Substitutions in a nanobody designed against a YqcC family protein

Target, a YqcC family protein from Parashewanella: MTQLIQQKLQLIEQMLKKHDLWSAQTPTTEQLSSTTPFAYDVMPFEQWLQFIFIPKIQFLIDSEQALPSSMSISPMAEHVWGQQAQLEPLIELLKATDTLFND

Starting nanobody: QVQLQESGGGLVQPGGSLRLSCAASGRTSNVWASSWFRQAPGKEREFVAVAYRYSGRTFYADSVQGRFTVSRDDAKNTVYLQMNSLKPEDTAVYYCAIDIMIGVYSNERYWGQGTQVTVSA

The predicted pose of the binder on its target:
């Protein structure tokens, strides 16, 4: 389980980089201070994945804590990227990631 | 809860170095990220650097990239900011912040009280 999740995190990072969605610049102070789900009011979804989601899951793996038993990041991916055919593989990767957590 | 104490600030000449420390105490087991921010007089607080726990991955503001290094000592619950090649524009109160995981979609942030860094000839 943990090894499969680690592989998904690496693939998400690679796909974000491939599609020029991996930011070389850090988020603003306002963006890093958001308390809304996905930080949707201040941060693009890809930056939430880069700066919040991936580091949080990596923290759980490395601290040997239980991974979430419920995960639903792919609906947001469909919302923000669903009209961009070139991003379908990234959306499918996030669907597969949700499935690993929910099983 | 969680208490943060910054230290290491002071007066330094341009080109000099300082090392800031931020020691965390209390409920620190789910700290997943530690950050430094700064605020110059009359300006908004701005991001400086972040270190993610365990992975060692870091990100920096463009203005400090290559001059500042953030690091963690997990055994001491302490985050550091090594500041080299200091410039007058680095003069500010430096604040540490820690992020505690409540869940994947939720977070609790705590702030230190700040430590003054002054860079002048």
């Amino acid at each position: 389980m943990t090894q499969l999740i680690q592989q998904k995190l690496q693939l998400i990072e690679q796909m974000l980089k491939k599609h020029d969605l991996w930011s070389a610049q850090t988020p603003t102070t306002e963006q890093l201070s958001s308390t809304t789900p996905f930080a949707y009011d201040v941060m693009p979804f890809e930056q939430w994945l880069q700066f919040i989601f991936i580091p949080k899951i990596q923290f759980l793996i490395d601290s040997e804590q239980a991974l979430p038993s419920s995960m639903s990041i792919s609906p947001m991916a469909e919302h923000v990227w669903g009209q961009q055919a070139q991003l379908e593989p990234l959306i499918e990767l996030l669907k597969a990631t949700d499935t690993l957590f929910n099983d | 809860q969680v208490q943060l104490q910054e230290s290491g600030g002071g007066l330094v000449q341009p080109g000099g170095s300082l090392r800031l420390s931020c020691a965390a105490s209390g409920r620190t087991s789910n700290v997943w990220a530690s950050s430094w921010f700064r605020q110059a007089p009359g300006k908004e607080r701005e991001f400086v650097a972040v270190a993610y726990r365990y992975s060692g991955r870091t990100f920096y503001a463009d203005s400090v990239q290559g001059r500042f290094t953030v690091s963690r000592d997990d055994a001491k619950n302490t985050v550091y900011l090594q500041m080299n090649s200091l410039k007058p524009e680095d003069t500010a109160v430096y604040y540490c912040a820690i992020d505690i995981m409540i869940g994947v979609y939720s977070n609790e942030r705590y702030w230190g009280q700040g430590t003054q860094v002054t860079v002048s000839a």

The site was largely helical, with a stretch from W48 to D62 of the target flanked by loop residues such as T26, F38, Q65 and M71. All structures were models, and calculation rather than experiment decided whether a change strengthened, weakened or maintained binding. Each mutant was built on and compared with the template, the best design up to that point. Numbering runs sequentially along each chain, not by an antibody scheme. Substituted positions are the binder's, and the residues they touch are the target's.

The first mutant changed S to D at position 29 in CDR1, and R to Y at 53 and Y to A at 54 in CDR2. S29 had grazed target F59 and Q65, R53 had rested on F59, and Y54 on F59, D62 and S63. The set was predicted to destabilize the complex greatly. No reliable pose emerged, so the cause was unclear, although all three residues had bordered the same target phenylalanine.

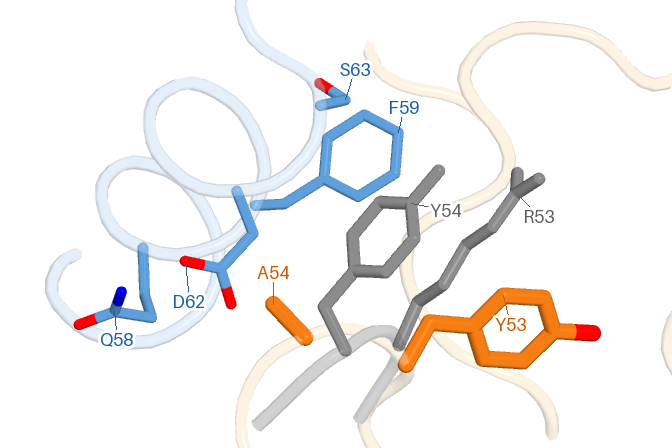
Y to A at 54 and R to Y at 53 near target Q58, F59, D62 and S63, with old side chains gray, new ones orange and target residues blue. Only one of the repeated predictions is pictured each time, with dashes for its possible hydrogen bonds; some don't hold up in repeat predictions, and the text doesn't count them.

Next came N to T at position 30, W to E at 32 and R to K at 57. N30 had hydrogen-bonded to target Q65, W32 had lain against I52, P55, K56 and F59, and R57 had formed a salt bridge with E13. Strong destabilization was predicted, with no dependable pose. Replacing a broad indole with a carboxylate on a mostly nonpolar patch was a plausible cause.

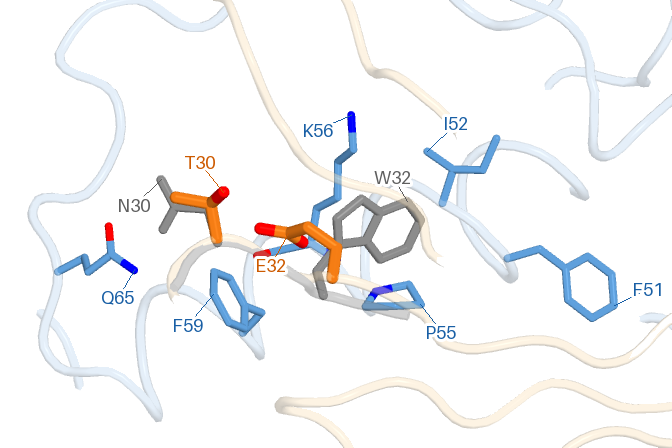
W to E at 32 and N to T at 30, overlaid on the template's pose by target I52, P55, K56, F59 and Q65.

Another mutant combined S to L at position 29, N to K at 30 and S to L at 106 in CDR3. The first two residues had met target Q65, and the backbone of S106 had bonded to K56. This was predicted to destabilize the complex severely. The binder could not be placed with confidence, leaving the cause unresolved.

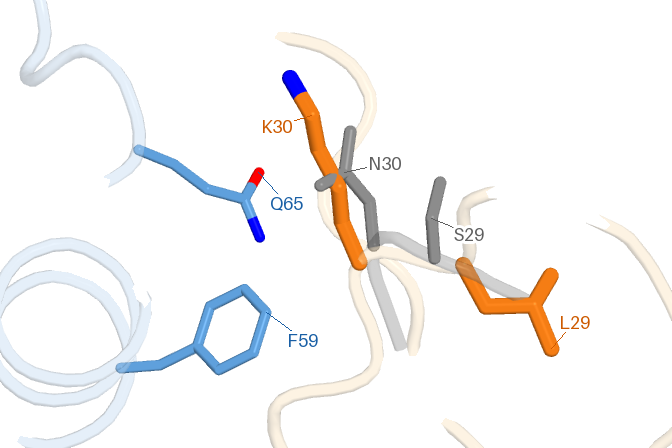
N to K at 30 and S to L at 29 beside target F59 and Q65.

Y to G at position 54 was tried with F to Y at 59 and G to S at 103. Y54 had covered target F59, D62 and S63, binder F59 had touched T26 and F51, and the G103 backbone had bonded to K56. The mutant was predicted to stabilize the complex and became the template. Y59 stayed on target F51 and added a hydrogen bond to Q50, S103 kept the backbone bond, and G54 made only glancing contact. The new hydroxyl at 59 may have helped, though its effect was not isolated.

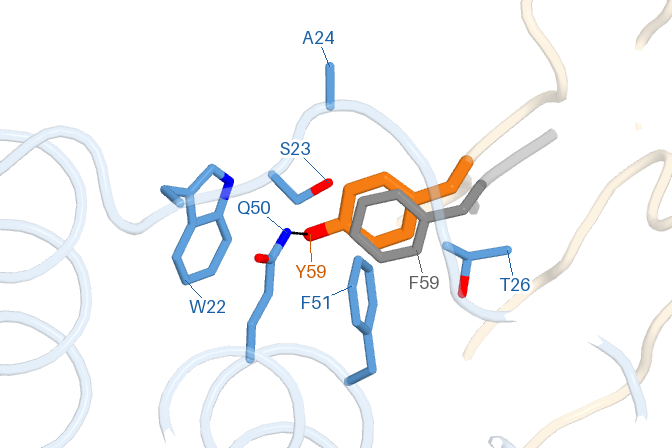
F to Y at 59 among target W22, T26, Q50 and F51.

The new template received N to D at position 30, W to Y at 32 and G to V at 54. N30 had bonded to target Q65, W32 had covered the patch around P55, and G54 had skimmed Q58, F59 and D62. The complex was predicted to be far less stable, and no convincing pose was found. Tyrosine's smaller ring may have covered the patch poorly, or the branched valine may have strained CDR2.

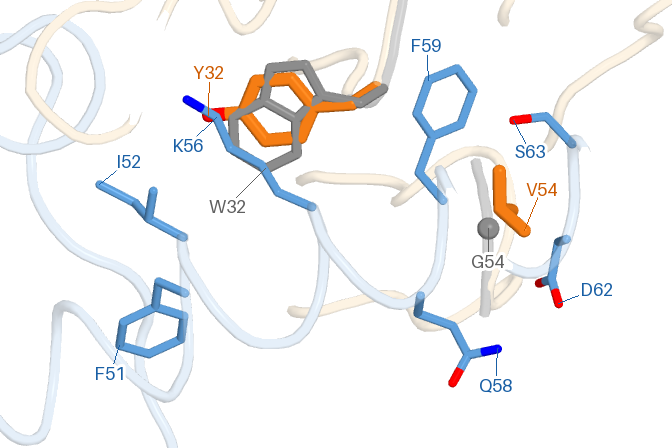
W to Y at 32 and G to V at 54, overlaid on the template's pose near target I52, K56, Q58, F59 and D62.

R to D at position 57 accompanied V to Y at 104 and Y to V at 105. R57 had paired with target E13 and leaned on W22. V104 had touched W48, F53 and M71 and bonded to K56 through its backbone, while Y105 had met F38 and W48. These substitutions were predicted to destabilize the complex. Both new CDR3 residues found hydrophobic partners and bonds to the target backbone, but the bond from 104 to K56 vanished and D57 made no lasting contact. Losing the salt bridge by putting an acid near E13 probably contributed.

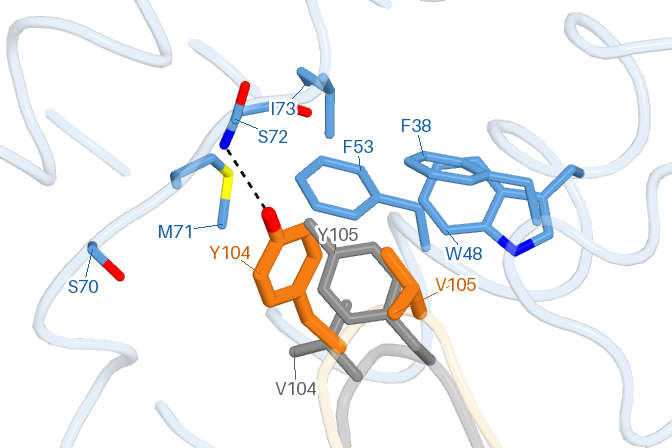
V to Y at 104 and Y to V at 105 among target F38, W48, F53, M71, S72 and I73.

A double mutant carried V to L at position 31 and Y to F at 52. V31 had brushed target F59, while Y52 had lain on F51 and P55 and hydrogen-bonded to the F51 backbone. The pair was predicted to destabilize the complex sharply and gave no trustworthy pose. Phenylalanine lacks the hydroxyl, suggesting that this bond mattered, although the larger leucine could also have interfered.

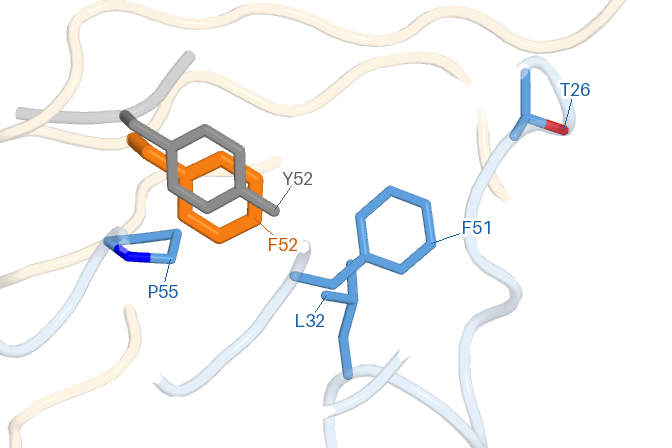
Y to F at 52 near target T26, L32, F51 and P55.

The same positions changed again, V to P at 31 and Y to L at 52, along with V to L at 104, where valine had sat against target W48, F53 and M71. A large destabilization was predicted. P31 still only brushed target F59, and L52 kept P55 but lost both ring contact and hydrogen bond with F51. L104 traded W48 and F53 for K56, I57 and P68. Giving up these aromatic partners was a likely cost.

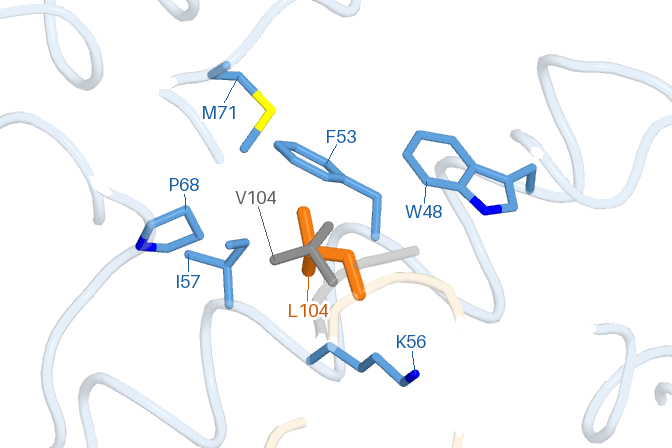
V to L at 104 among target W48, F53, K56, I57, P68 and M71.

W to F at position 32 was combined with Y to L at 105 and E to V at 108. W32 had spanned target I52, P55, K56 and F59, Y105 had touched F38 and W48, and E108 had had no steady partner. The mutant was predicted to destabilize the complex heavily. L105 kept both partners and V108 found none, but F32 no longer reached I52 or P55, and binder V104 slipped off W48. A single ring at 32 appeared too small for the patch.

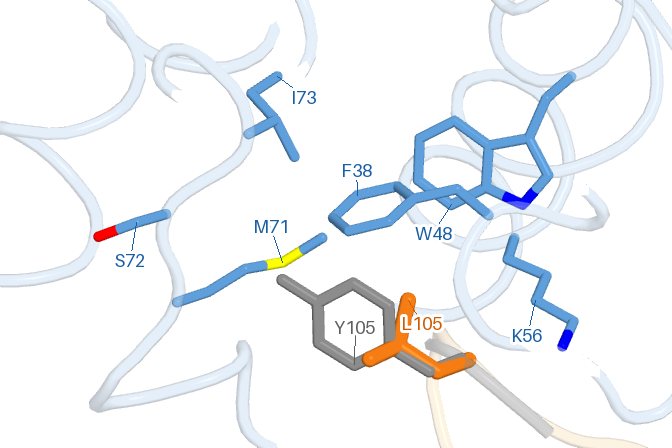
Y to L at 105 near target F38, W48, M71 and I73.

Then came W to K at position 32, M to I at 101 and S to I at 106. All three original residues had contacted target K56, and M101 had also lain along F59 and L60. The predicted destabilization was again large, with no credible pose. Lysine at 32 would have removed the aromatic surface and brought a positive charge close to K56.

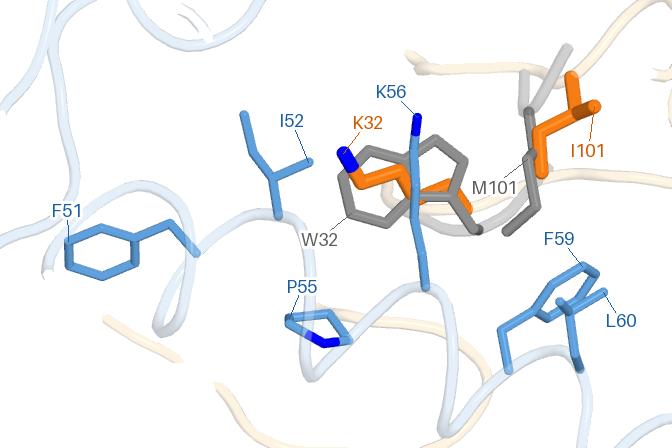
W to K at 32 and M to I at 101, overlaid on the template's pose by target I52, P55, K56, F59 and L60.

G to F at position 54 was paired with D to K at 99 in CDR3. G54 had been at the fringe of target Q58, F59 and D62, and D99 had scarcely reached L32. This was predicted to destabilize the complex greatly, and the binder found no settled position. Bulk alone was a weak explanation, since the starting design had accommodated tyrosine at 54. The charge reversal may have disturbed CDR3.

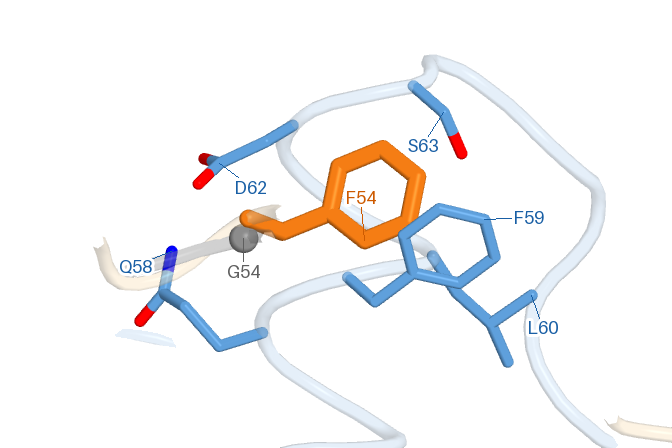
G to F at 54, overlaid on the template's pose near target Q58, F59, D62 and S63.

Within CDR2, S to P at position 55 went with R to V at 57. S55 had lightly touched target Q58 and D62, and R57 had engaged E13 and W22. The complex was predicted to be strongly destabilized. The pose shifted, with binder P55 meeting target P55, V57 holding no steady contact and binder W32 leaving target F59. The missing salt bridge and proline's backbone restriction could each have contributed.

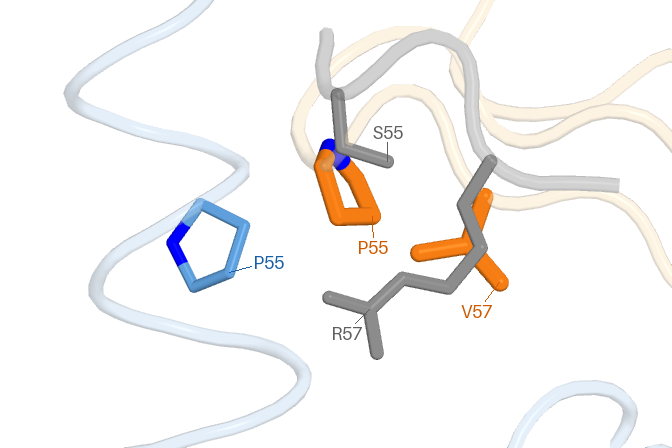
S to P at 55 and R to V at 57 near target P55, with the template overlaid on the mutant's pose.

In CDR1, N to R at position 30 was joined by V to A at 31. N30 had bonded to target Q65, and V31 had grazed F59. The pair was predicted to stabilize the complex and was carried forward as the template. R30 preserved the bond, A31 remained peripheral, and the backbone of binder S29 gained a second bond to Q65. The loop may have settled closer to that glutamine.

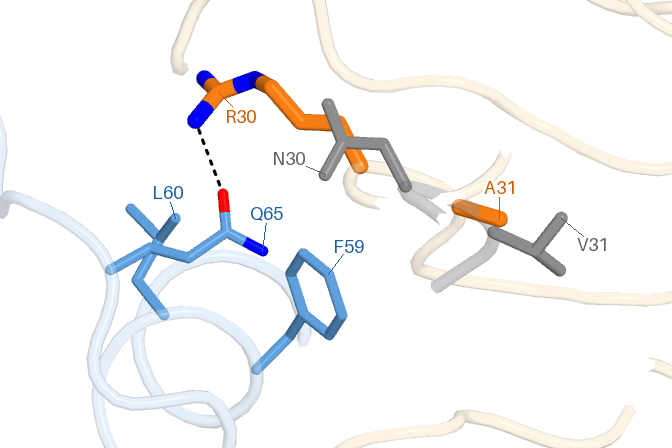
N to R at 30 and V to A at 31 beside target F59, L60 and Q65.

Two reversions, R to N at position 30 and Y to F at 59, were tested with N to S at 107. R30 had bonded to target Q65, Y59 had bonded to Q50 while touching T26 and F51, and N107 had skirted L32, T35 and K56. Destabilization of the complex was predicted. N30 held Q65 and S107 bonded to K56, but binder F59 kept only F51, and binder S29 lost its bond to Q65. This supported the value of the earlier substitutions without separating them.

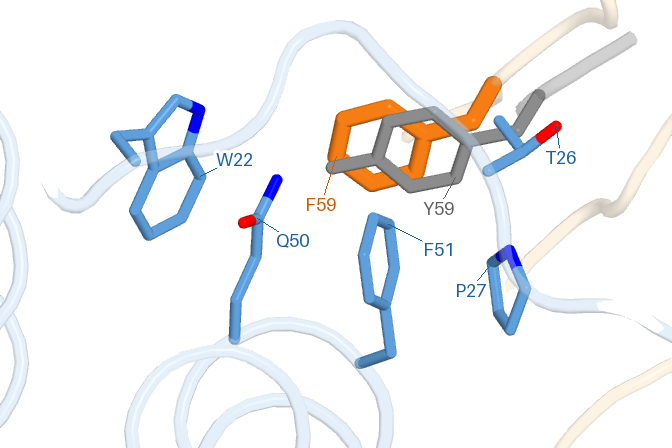
Y to F at 59 near target W22, T26, Q50 and F51.

A further mutant had G to T at position 54, S to D at 106 and R to Y at 109. G54 had sat near target F59 and D62, the S106 backbone had bonded to K56, and R109 had rested on L32 and S33. It was predicted to destabilize the complex. D106 and Y109 retained those contacts, and T54 settled on F59 and gained a hydrogen bond to D62, so the contacts did not explain the result.

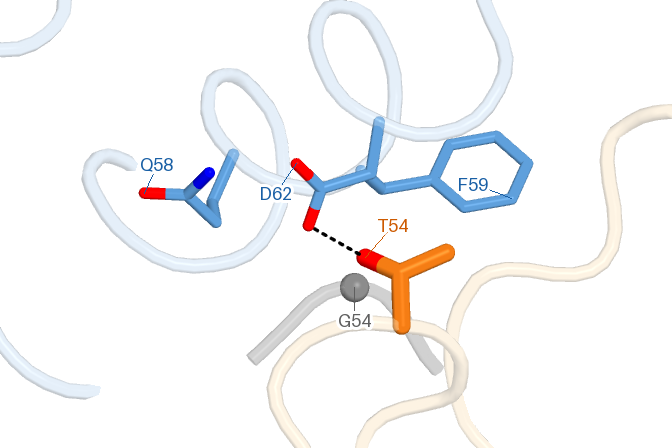
G to T at 54 beside target Q58, F59 and D62.

R to P at position 30 came with S to R at 55. R30 had bonded to target Q65, and S55 had brushed Q58 and D62. The prediction was a less stable complex. R55 gained a salt bridge with target D62 and a hydrogen bond to Q6, and P30 lay against F59, but both CDR1 bonds to Q65 disappeared. That loss may have outweighed the gains.

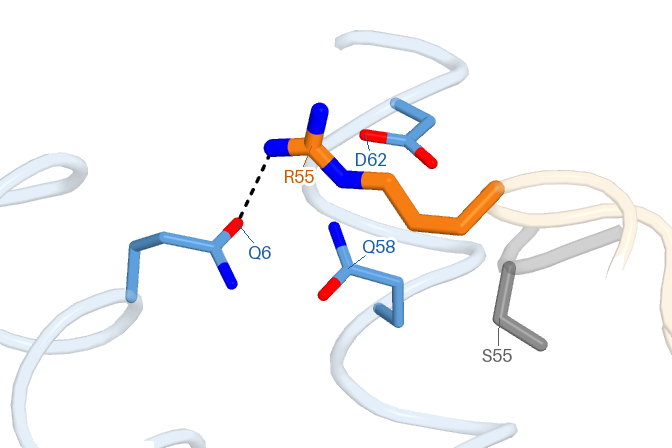
S to R at 55 with target Q6, Q58 and D62.

S to G at position 55 was combined with Y to F at 105 and N to H at 107. S55 and N107 had made only marginal contacts, while Y105 had touched target F38 and W48 and bonded to the S72 backbone. The mutant was predicted to stabilize the complex and became the template. The G55 backbone bonded to target D62. F105 gave up the S72 bond but added M71 and I73, and H107 lay against K56, bonding to it and to the L32 backbone. Fuller hydrophobic contact and the new bonds could all have helped.

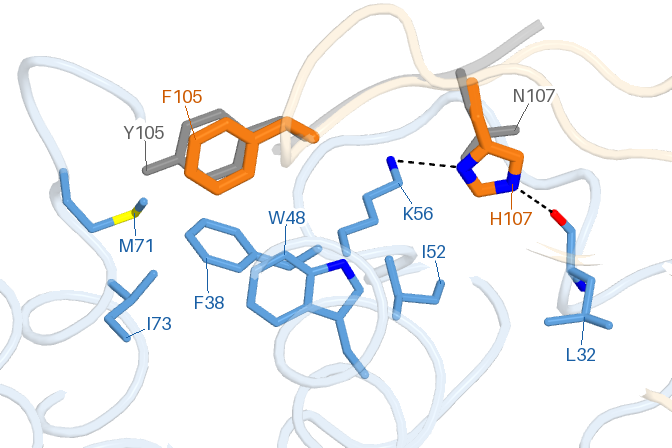
Y to F at 105 and N to H at 107 among target L32, F38, W48, K56, M71 and I73.

That mutant was the best overall, with a confidently modelled interface and a complex predicted to be far more stable than at the start. It carried R30, A31, G54, G55, Y59, S103, F105 and H107.

Final nanobody: QVQLQESGGGLVQPGGSLRLSCAASGRTSRAWASSWFRQAPGKEREFVAVAYRGGGRTYYADSVQGRFTVSRDDAKNTVYLQMNSLKPEDTAVYYCAIDIMISVFSHERYWGQGTQVTVSA

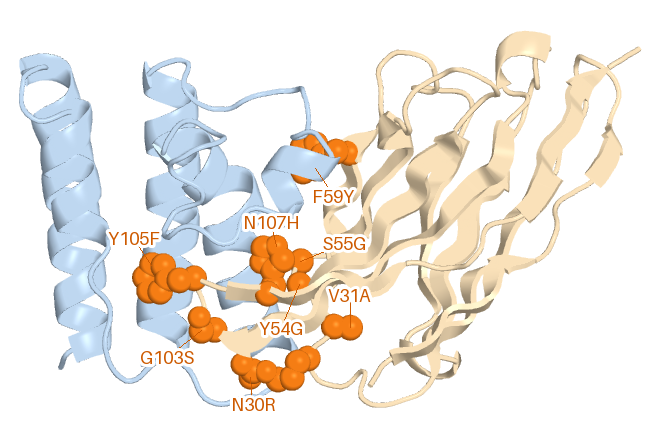
The final complex, with the target pale blue, the binder pale orange and side chains that differ from the start as orange spheres.

The predictions favored a binder that surrounded target K56 and covered the nonpolar surfaces on either side. That meant tryptophan at 32 over target I52, P55 and F59, methionine at 101 along F59 and L60, and valine at 104 with phenylalanine at 105 in the cluster of F38, W48, F53, M71 and I73. Target K56 took backbone bonds from binder 103, 104 and 106, and a further bond from histidine at 107. Tyrosines at 52 and 59 supplied rings against target F51 and hydroxyls for its backbone and for Q50. Arginines at 57 and 30 met target E13 and Q65, and glycines were favored at 54 and 55.

The predictions argued against replacing binder W32, Y52 or R57, putting larger residues in place of S106, or giving up the bonds to target Q65. Extra contacts at 54 or 55 did not ensure a gain. Because every mutant carried several substitutions, these preferences were inferred from combinations.